Student: The target is a DUF3806 domain-containing protein from Alteromonadaceae.

Target sequence: MTPKELEELMSDCAENAVKTAKDEFDVTLDFSKQSIANVDDLLLSFIDKYHDQALENEAVFTLCNIFGAYTGETMRRFVDNSQWIYDQSNPNAPYVLLGVGENTYAFAGICYERLVNNSETSVQEYFTKALANHQ

Starting nanobody, numbered sequentially like the target: EVQLVESGGGLVQAGGFLRLSCELRGSIFSLFDFAWFRQAPGKEREFVAGMRTRKTYAEFVKGRFTISRDNAKSTVYLQMSSLKPEDTAIYFCARLDLFRPITSPDSKDYWGRGTQVTVSS

Here is the predicted structure of the unmutated complex.
């Protein structure tokens, strides 16, 4: 996958998160810093609504990647010199990182931790700390 | 269990119309993108229409088919009009894998069993 293709894919994933939030829970995501608190709430709302019925492995993977993409694309609006990085070191579990300067951020991974740790992990806290490194 | 269930196929005269439906069960429909492919006897499976951020159509469609989705019904549709005998094929619905192009069939996509469309001359 070329860097250009990855950038387009991540933009599409972020837009999918926006559409999904509106369709499932009537929540508007506007790429503001404040909207990242809504990501925390949306992730728990998916668990509450779907439980074991429809929250199968590909749904969890997709959920984490679209909201991770949304969170990363939101950060990109407030920092310079960022790019998505596609990590295929484990071909069974490829993932993306946002590179900003010398740092990388695993927004999809934080979304996954929030889903499995039942609200003990905060995407907003991770985002706030990540952004502070570049202010 | 995750299932893709296609319906709406059948026998139709040339110039006619059909609406194919594909329902996703056992997963969260709104999270995914979908495409229709078709396979005629003795031919490779080929892209017909897909729906990611934007709708995409194969060249041979030439405005005759429309892909759409209804998230409330967990269903993607292919509205087919001005059908030709050349459109005779098994039509497959696919739930697309996140990290691949929409227009190529791939084993990582999740596939329905297909629905037969037969267009008589």
């Amino acid at each position: 996958m070329t860097p250009k293709e990855l950038e387009e894919l991540m933009s599409d994933c972020a837009e999918n998160a926006v559409k999904t939030a509106k369709d499932e829970f009537d929540v508007t995501l506007d790429f503001s810093k404040q909207s990242i608190a809504n990501v925390d709430d949306l992730l728990l709302s998916f668990i509450d609504k779907y439980h074991d019925q429809a929250l199968e492995n590909e749904a969890v993977f997709t959920l984490c990647n679209i909201f991770g993409a949304y969170t990363g694309e939101t950060m990109r609006r407030f920092v310079d010199n960022s790019q998505w990085i596609y990590d295929q070191s484990n071909p069974n579990a490829p993932y993306v990182l946002l590179g900003v300067g010398e740092n990388t951020y695993a927004f999809a991974g934080i979304c996954y931790e929030r889903l499995v740790n039942n609200s003990e992990t905060s995407v907003q806290e991770y985002f706030t700390k990540a952004l502070a490194n570049h202010q | 269990e995750v299932q893709l269930v296609e319906s709406g196929g059948g026998l139709v005269q040339a110039g006619g119309f059909l609406r194919l439906s594909c329902e996703l069960r056992g997963s969260i429909f709104s999270l995914f993108d979908f495409a229709w492919f078709r396979q005629a006897p003795g031919k490779e499976r080929e892209f017909v229409a897909g729906m990611r951020t934007r709708k995409t159509y194969a060249e041979f469609v030439k405005g005759r088919f429309t892909i759409s989705r209804d998230n409330a019904k967990s269903t993607v549709y292919l509205q087919m009009s001005s059908l030709k005998p050349e459109d005779t094929a098994i039509y497959f619905c696919a739930r697309l894998d996140l990290f691949r192009p929409i227009t190529s069939p791939d084993s990582k996509d999740y596939w329905g069993r297909g629905t037969q469309v037969t267009v008589s001359s």

Tutor: All structures and outcomes here are computed rather than measured, with each substitution's effect inferred from a predicted interface.

Student: What happens with F32→L in the nanobody's CDR1 and R95→Y in CDR3?

Tutor: F32 rests against the target's E58, A59 and T62, while R95 forms a salt bridge with its E56. The design ranks far lower, and no reliable binding pose emerges. Losing an aromatic contact and a charge pair together may be too much.

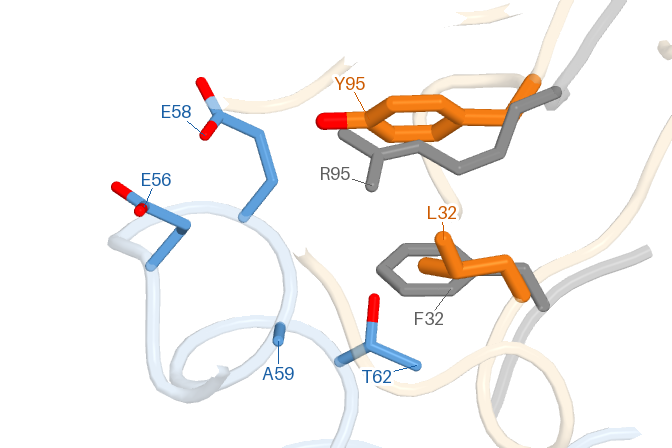
F32→L and R95→Y by target E56, E58, A59 and T62, with old side chains gray, new ones orange and target residues blue. Each close-up shows one of several predicted models, with close polar atoms joined by dashes; the discussion ignores those that don't recur across predictions.

Student: What about I28→K with L31→P, both in CDR1?

Tutor: I28 lies against target F46, Y50, A54 and A59. L31 touches F46, A59 and L63, and its backbone hydrogen-bonds to N16. The pair underperforms badly in silico, leaving the pose uncertain. Lysine brings charge to a hydrophobic patch and proline constrains the backbone, so either could be responsible.

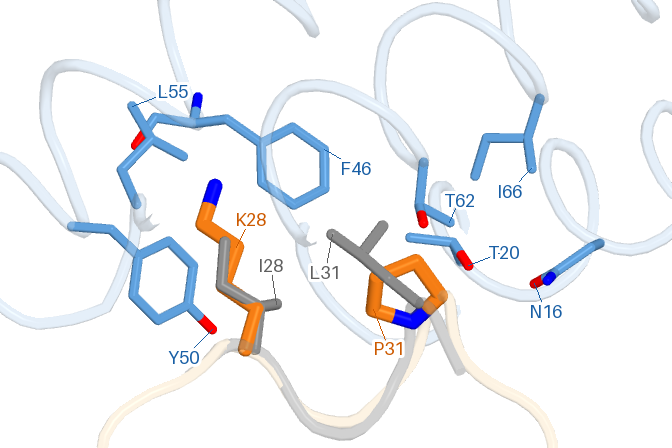
I28→K and L31→P laid onto the earlier pose, near target N16, F46 and Y50.

Student: And R95→N alone?

Tutor: This replaces the arginine paired with target E56, and the design ranks lower. N95 makes no lasting contact, and CDR1 loses its backbone hydrogen bonds to target T20 and N16, although binder Y110 gains a hydrogen bond to E56. A short, neutral side chain apparently cannot replace arginine's reach and charge.

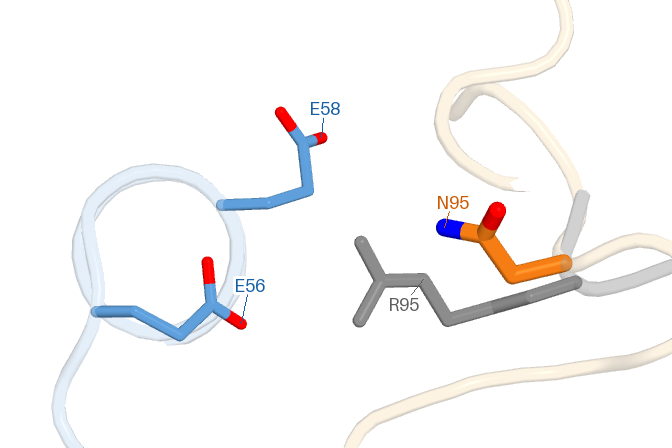
R95→N beside target E56 and E58.

Student: How does F32→L fare with D33→G?

Tutor: F32 sits on target E58, A59 and T62, whereas D33 only grazes N16. The ranking is essentially unchanged, so the starting design remains the template. L32 just brushes T62 and G33 has no stable contact, but binder S30 and L31 pick up target T20 and I66, perhaps compensating. Leucine at 32 is tolerable, at least in this pairing.

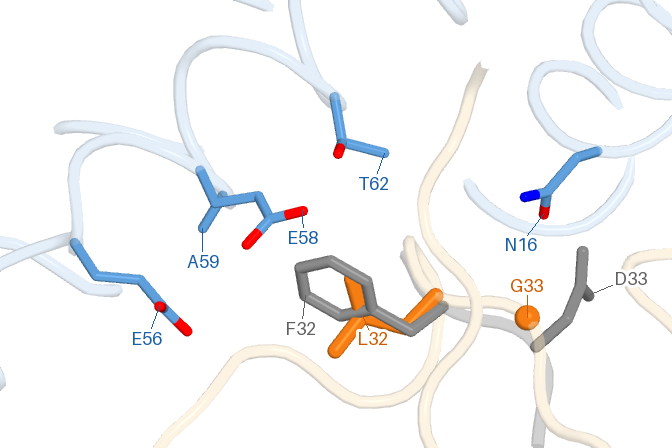
F32→L and D33→G near target N16, E58, A59 and T62.

Student: What comes of L31→I with T53→S in CDR2?

Tutor: L31 contacts target N16, F46, A59 and L63, and T53 hydrogen-bonds to D12. The modelled interface improves, and this design becomes the template. I31 keeps leucine's contacts and adds T20, T62 and I66, while S53 retains the hydrogen bond and settles against D12. Isoleucine's branching may fit between these helical residues more snugly, though neither substitution is tested alone.

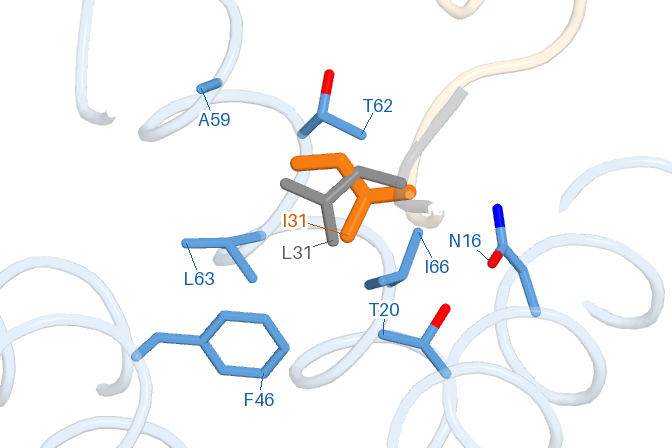
L31→I among target N16, T20, F46, T62, L63 and I66.

Student: What does F32→Y do?

Tutor: It adds a hydroxyl to the ring lying on target E58, A59 and T62. The result is inferior by the score. Y32 hydrogen-bonds to the backbone of A59 and still touches T62, but binder V2 and S27 lose target E56. Accommodating the hydroxyl seems to shift the binder, at a cost the new bonds do not repay.

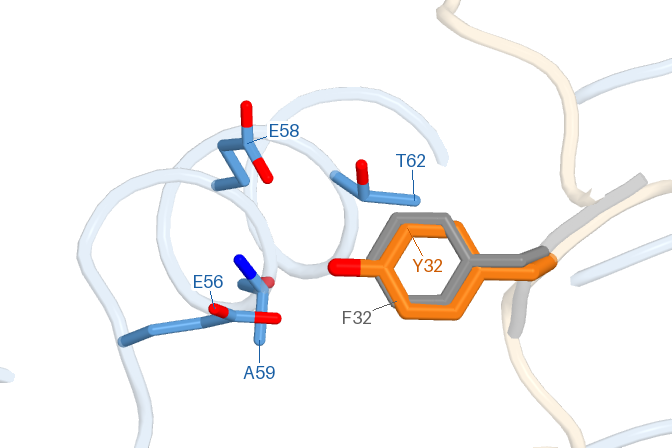
F32→Y near target E56, E58, A59 and T62.

Student: And I28→L together with S53→P?

Tutor: I28 covers target F46, Y50, A54 and A59, and S53 hydrogen-bonds to D12. The modelled interface deteriorates sharply. L28 keeps only F46 and Y50, P53 touches D12 without bonding to it, and binder I31 loses its hydrogen bond to N16. Altered shape at 28 or a stiffened CDR2 could each contribute.

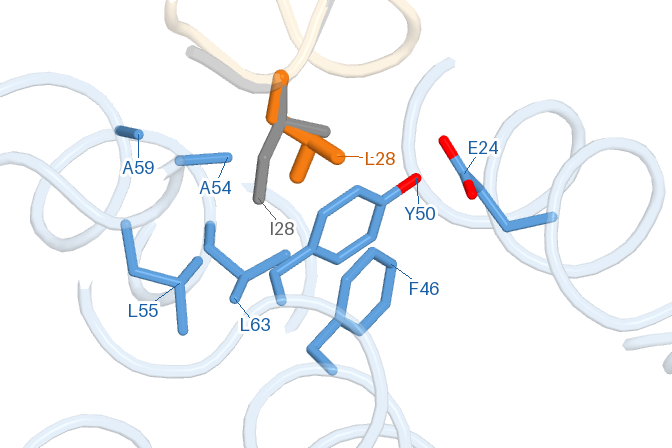
I28→L beside target F46, Y50, A54 and A59.

Student: How about F32→P with R95→I?

Tutor: These replace the ring on target E58, A59 and T62 and the salt bridge to E56. This design ranks far below the template, with no dependable pose. Proline may distort CDR1, and isoleucine offers a glutamate no charge partner.

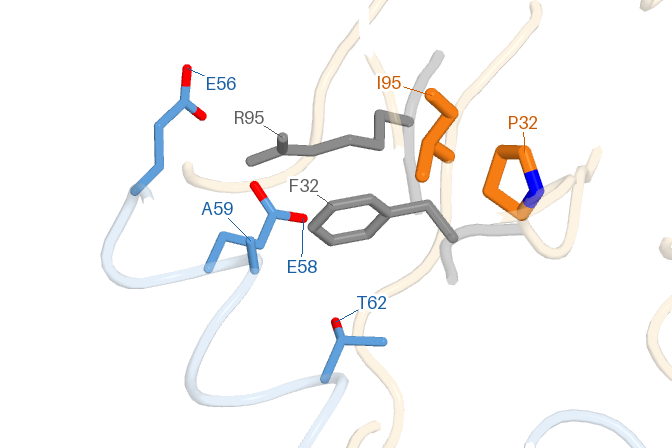
F32→P and R95→I near target E56, E58, A59 and T62.

Student: What follows from S27→I in CDR1 and L98→W in CDR3?

Tutor: S27 hydrogen-bonds to target E56, and L98 nestles against C13, F61 and N65. The design underperforms heavily in silico. I27 touches L55 instead, W98 moves to N65 and V96, and neighboring binder F99 loses F61 and N65. Tryptophan may be too bulky here, but the missing serine hydroxyl could matter too.

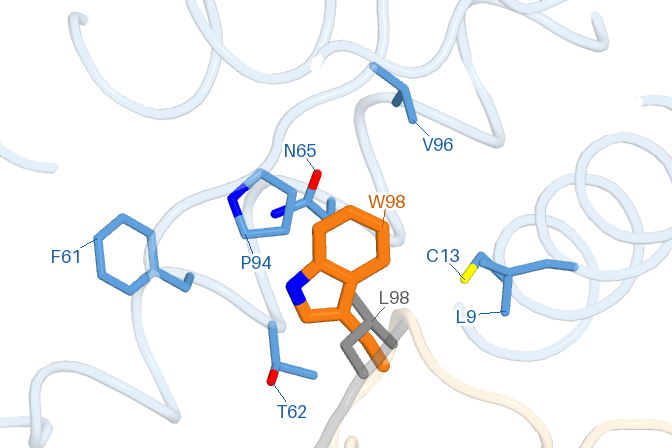
L98→W among target C13, F61, N65 and V96.

Student: And P105→N with S107→P, further along CDR3?

Tutor: Neither original residue touches the target consistently. The design ranks about level, and the template stays. The replacements make no lasting contact either, which probably explains the tolerance.

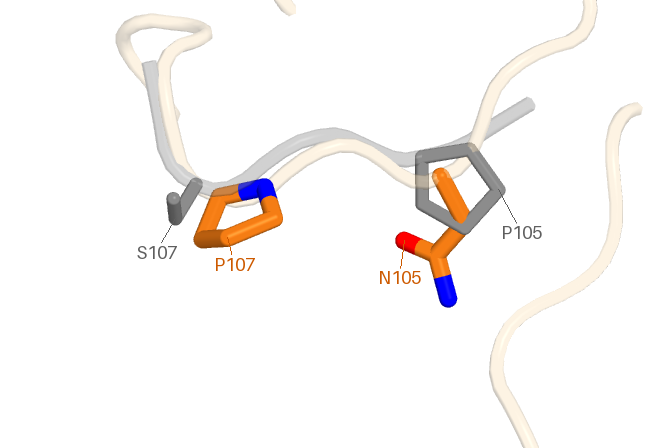
P105→N and S107→P, with no target residue close enough to draw.

Student: What about S30→R in CDR1 with L98→I?

Tutor: S30 hydrogen-bonds to target E24 and, through its backbone, to T20. L98 contacts C13, F61 and N65. This pair outperforms the template in silico and is carried forward. R30 stretches along K19, T20, D23 and E24, forming a salt bridge with D23, while I98 trades N65 for T62. Binder I31 does lose F46. Arginine plausibly suits this acidic stretch of helix, but its share cannot be separated from that of I98.

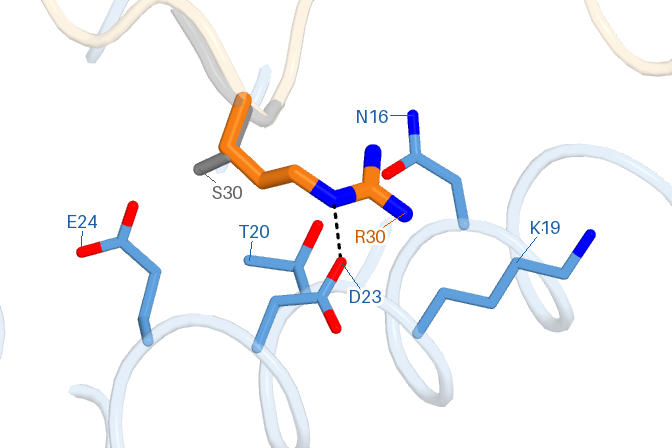
S30→R along target K19, T20, D23 and E24.

Student: What does D109→N in CDR3 change?

Tutor: D109 has no persistent target contact. The design ranks higher and becomes the template. N109 has none either, so contacts do not explain the gain. Removing a negative charge may ease repulsion from the acidic target, since D109 approaches its E58 in some earlier designs.

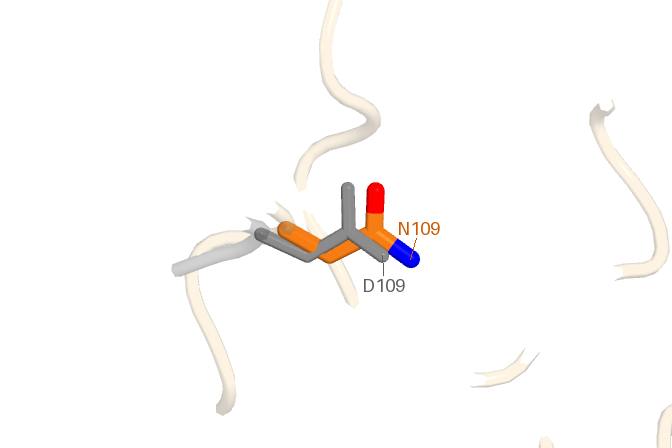
D109→N, with no target residue close enough to draw.

Student: How do I28→L and F32→W fare together?

Tutor: I28 meets target F46, Y50, A54 and A59, and F32 meets E58, A59 and T62. The design is far inferior by the score. W32 keeps the same partners, while L28 gives up A54 and A59 for L63, and binder R95 loses its contact with E58. Both designs containing L28 lose those alanines, hinting that isoleucine's shape matters, though each carries another substitution.

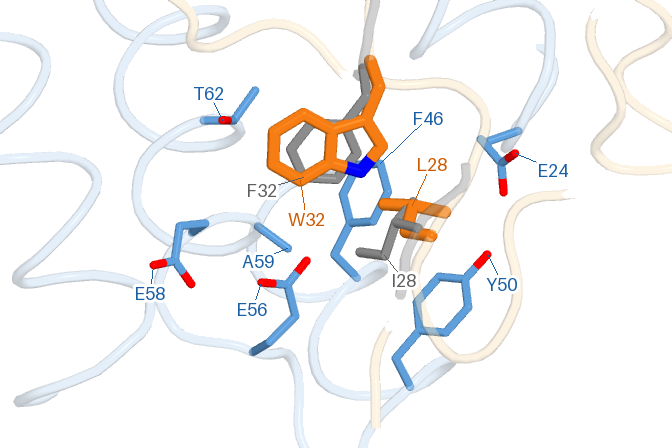
I28→L and F32→W near target F46, Y50, E58, A59 and T62.

Student: And I31→R with F32→Y?

Tutor: I31 touches target A59, T62, L63 and I66, with a backbone hydrogen bond to N16, and F32 adjoins it on E58, A59 and T62. The design ranks much lower, and its placement cannot be trusted. Tyrosine alone is unfavorable in an earlier template, and arginine probably adds the cost of burying a charge.

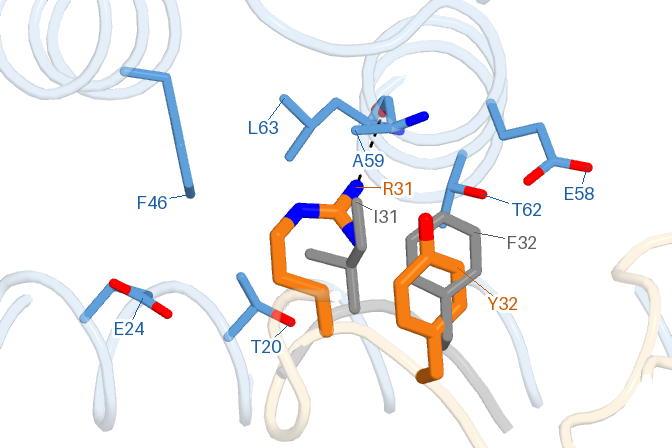
I31→R and F32→Y near target E58, A59, T62 and L63.

Student: What happens with G26→Y in CDR1?

Tutor: G26 only skims target Q53, A54 and E56. The ranking hardly moves, and the substitution is not kept. Y26 skims the same residues, suggesting that the ring finds little to lean on at this edge.

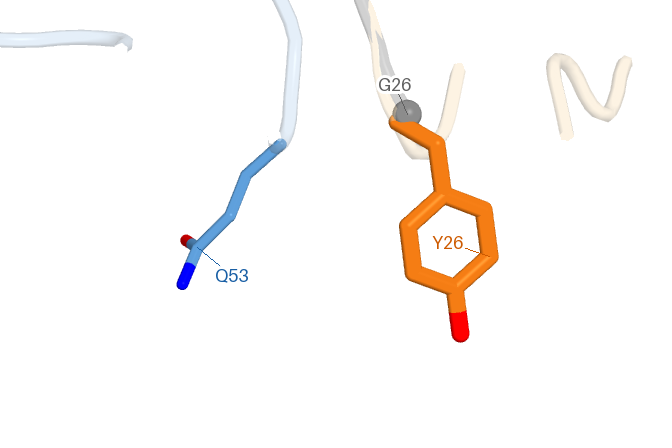
G26→Y near target Q53.

Student: And R52→I in CDR2?

Tutor: R52 makes only glancing contact with target L9 and D12. The modelled interface deteriorates. I52 has no regular contact, and binder S53 loses its hold on D12, hydrogen bond included. Arginine may help position the loop by attraction to that aspartate.

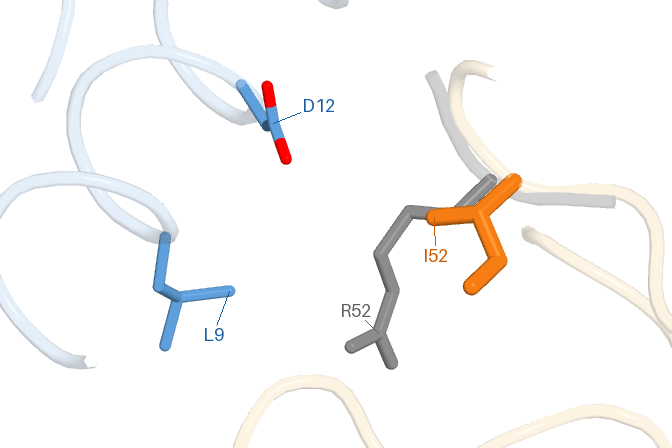
R52→I near target L9 and D12.

Student: What about S53→N?

Tutor: S53 lies against target D12 and hydrogen-bonds to it. The design comes out about even, so serine stays. N53 lacks the bond but touches both D12 and E15, which may offset the loss.

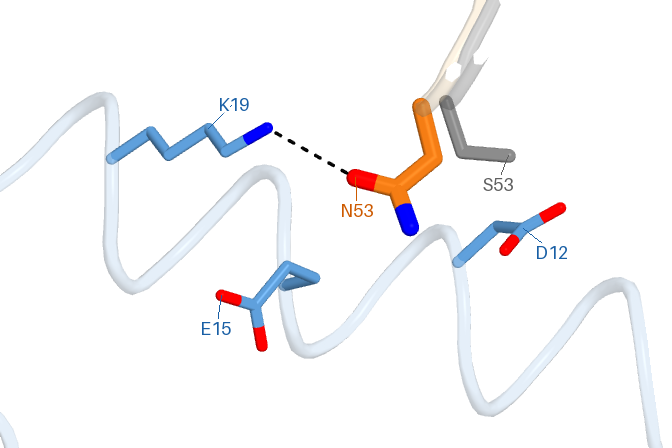
S53→N near target D12, E15 and K19.

Student: Which design is best overall?

Tutor: The one combining S30→R, L31→I, T53→S, L98→I and D109→N. It ranks far higher than the starting design, with a confidently predicted interface.

Final sequence: EVQLVESGGGLVQAGGFLRLSCELRGSIFRIFDFAWFRQAPGKEREFVAGMRSRKTYAEFVKGRFTISRDNAKSTVYLQMSSLKPEDTAIYFCARLDIFRPITSPDSKNYWGRGTQVTVSS

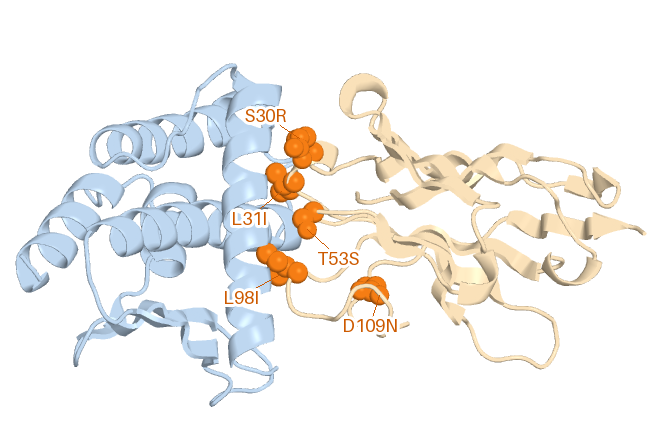
The final complex, with the target pale blue, the binder pale orange and side chains that differ from the start as orange spheres.

Student: So what does this target want from a binder?

Tutor: The predictions favor a closely fitted hydrophobic center. In CDR1, that means I28 against target F46, Y50, A54 and A59, I31 against T62, L63 and I66, and F32 over E58, A59 and T62. In CDR3, I98 meets target C13 and F61, while F99, never varied, covers L9, F61, Y86 and V96.

Around this center, they favor positive or hydrogen-bonding partners for the target's acidic residues: binder R95 and S27 for E56, R30 for D23, and R52 with a small polar residue at 53 for D12. Neutral asparagine is preferred to aspartate at binder position 109, while 26, 105 and 107 tolerate the changes tried.

The predictions argue against replacing the binder's R95 or R52 with the neutral residues tried, or adding a hydroxyl to F32. On evidence from paired substitutions only, they also discourage charge at 28 or 31, leucine at 28, proline at 31, 32 or 53, and tryptophan at 32 or 98.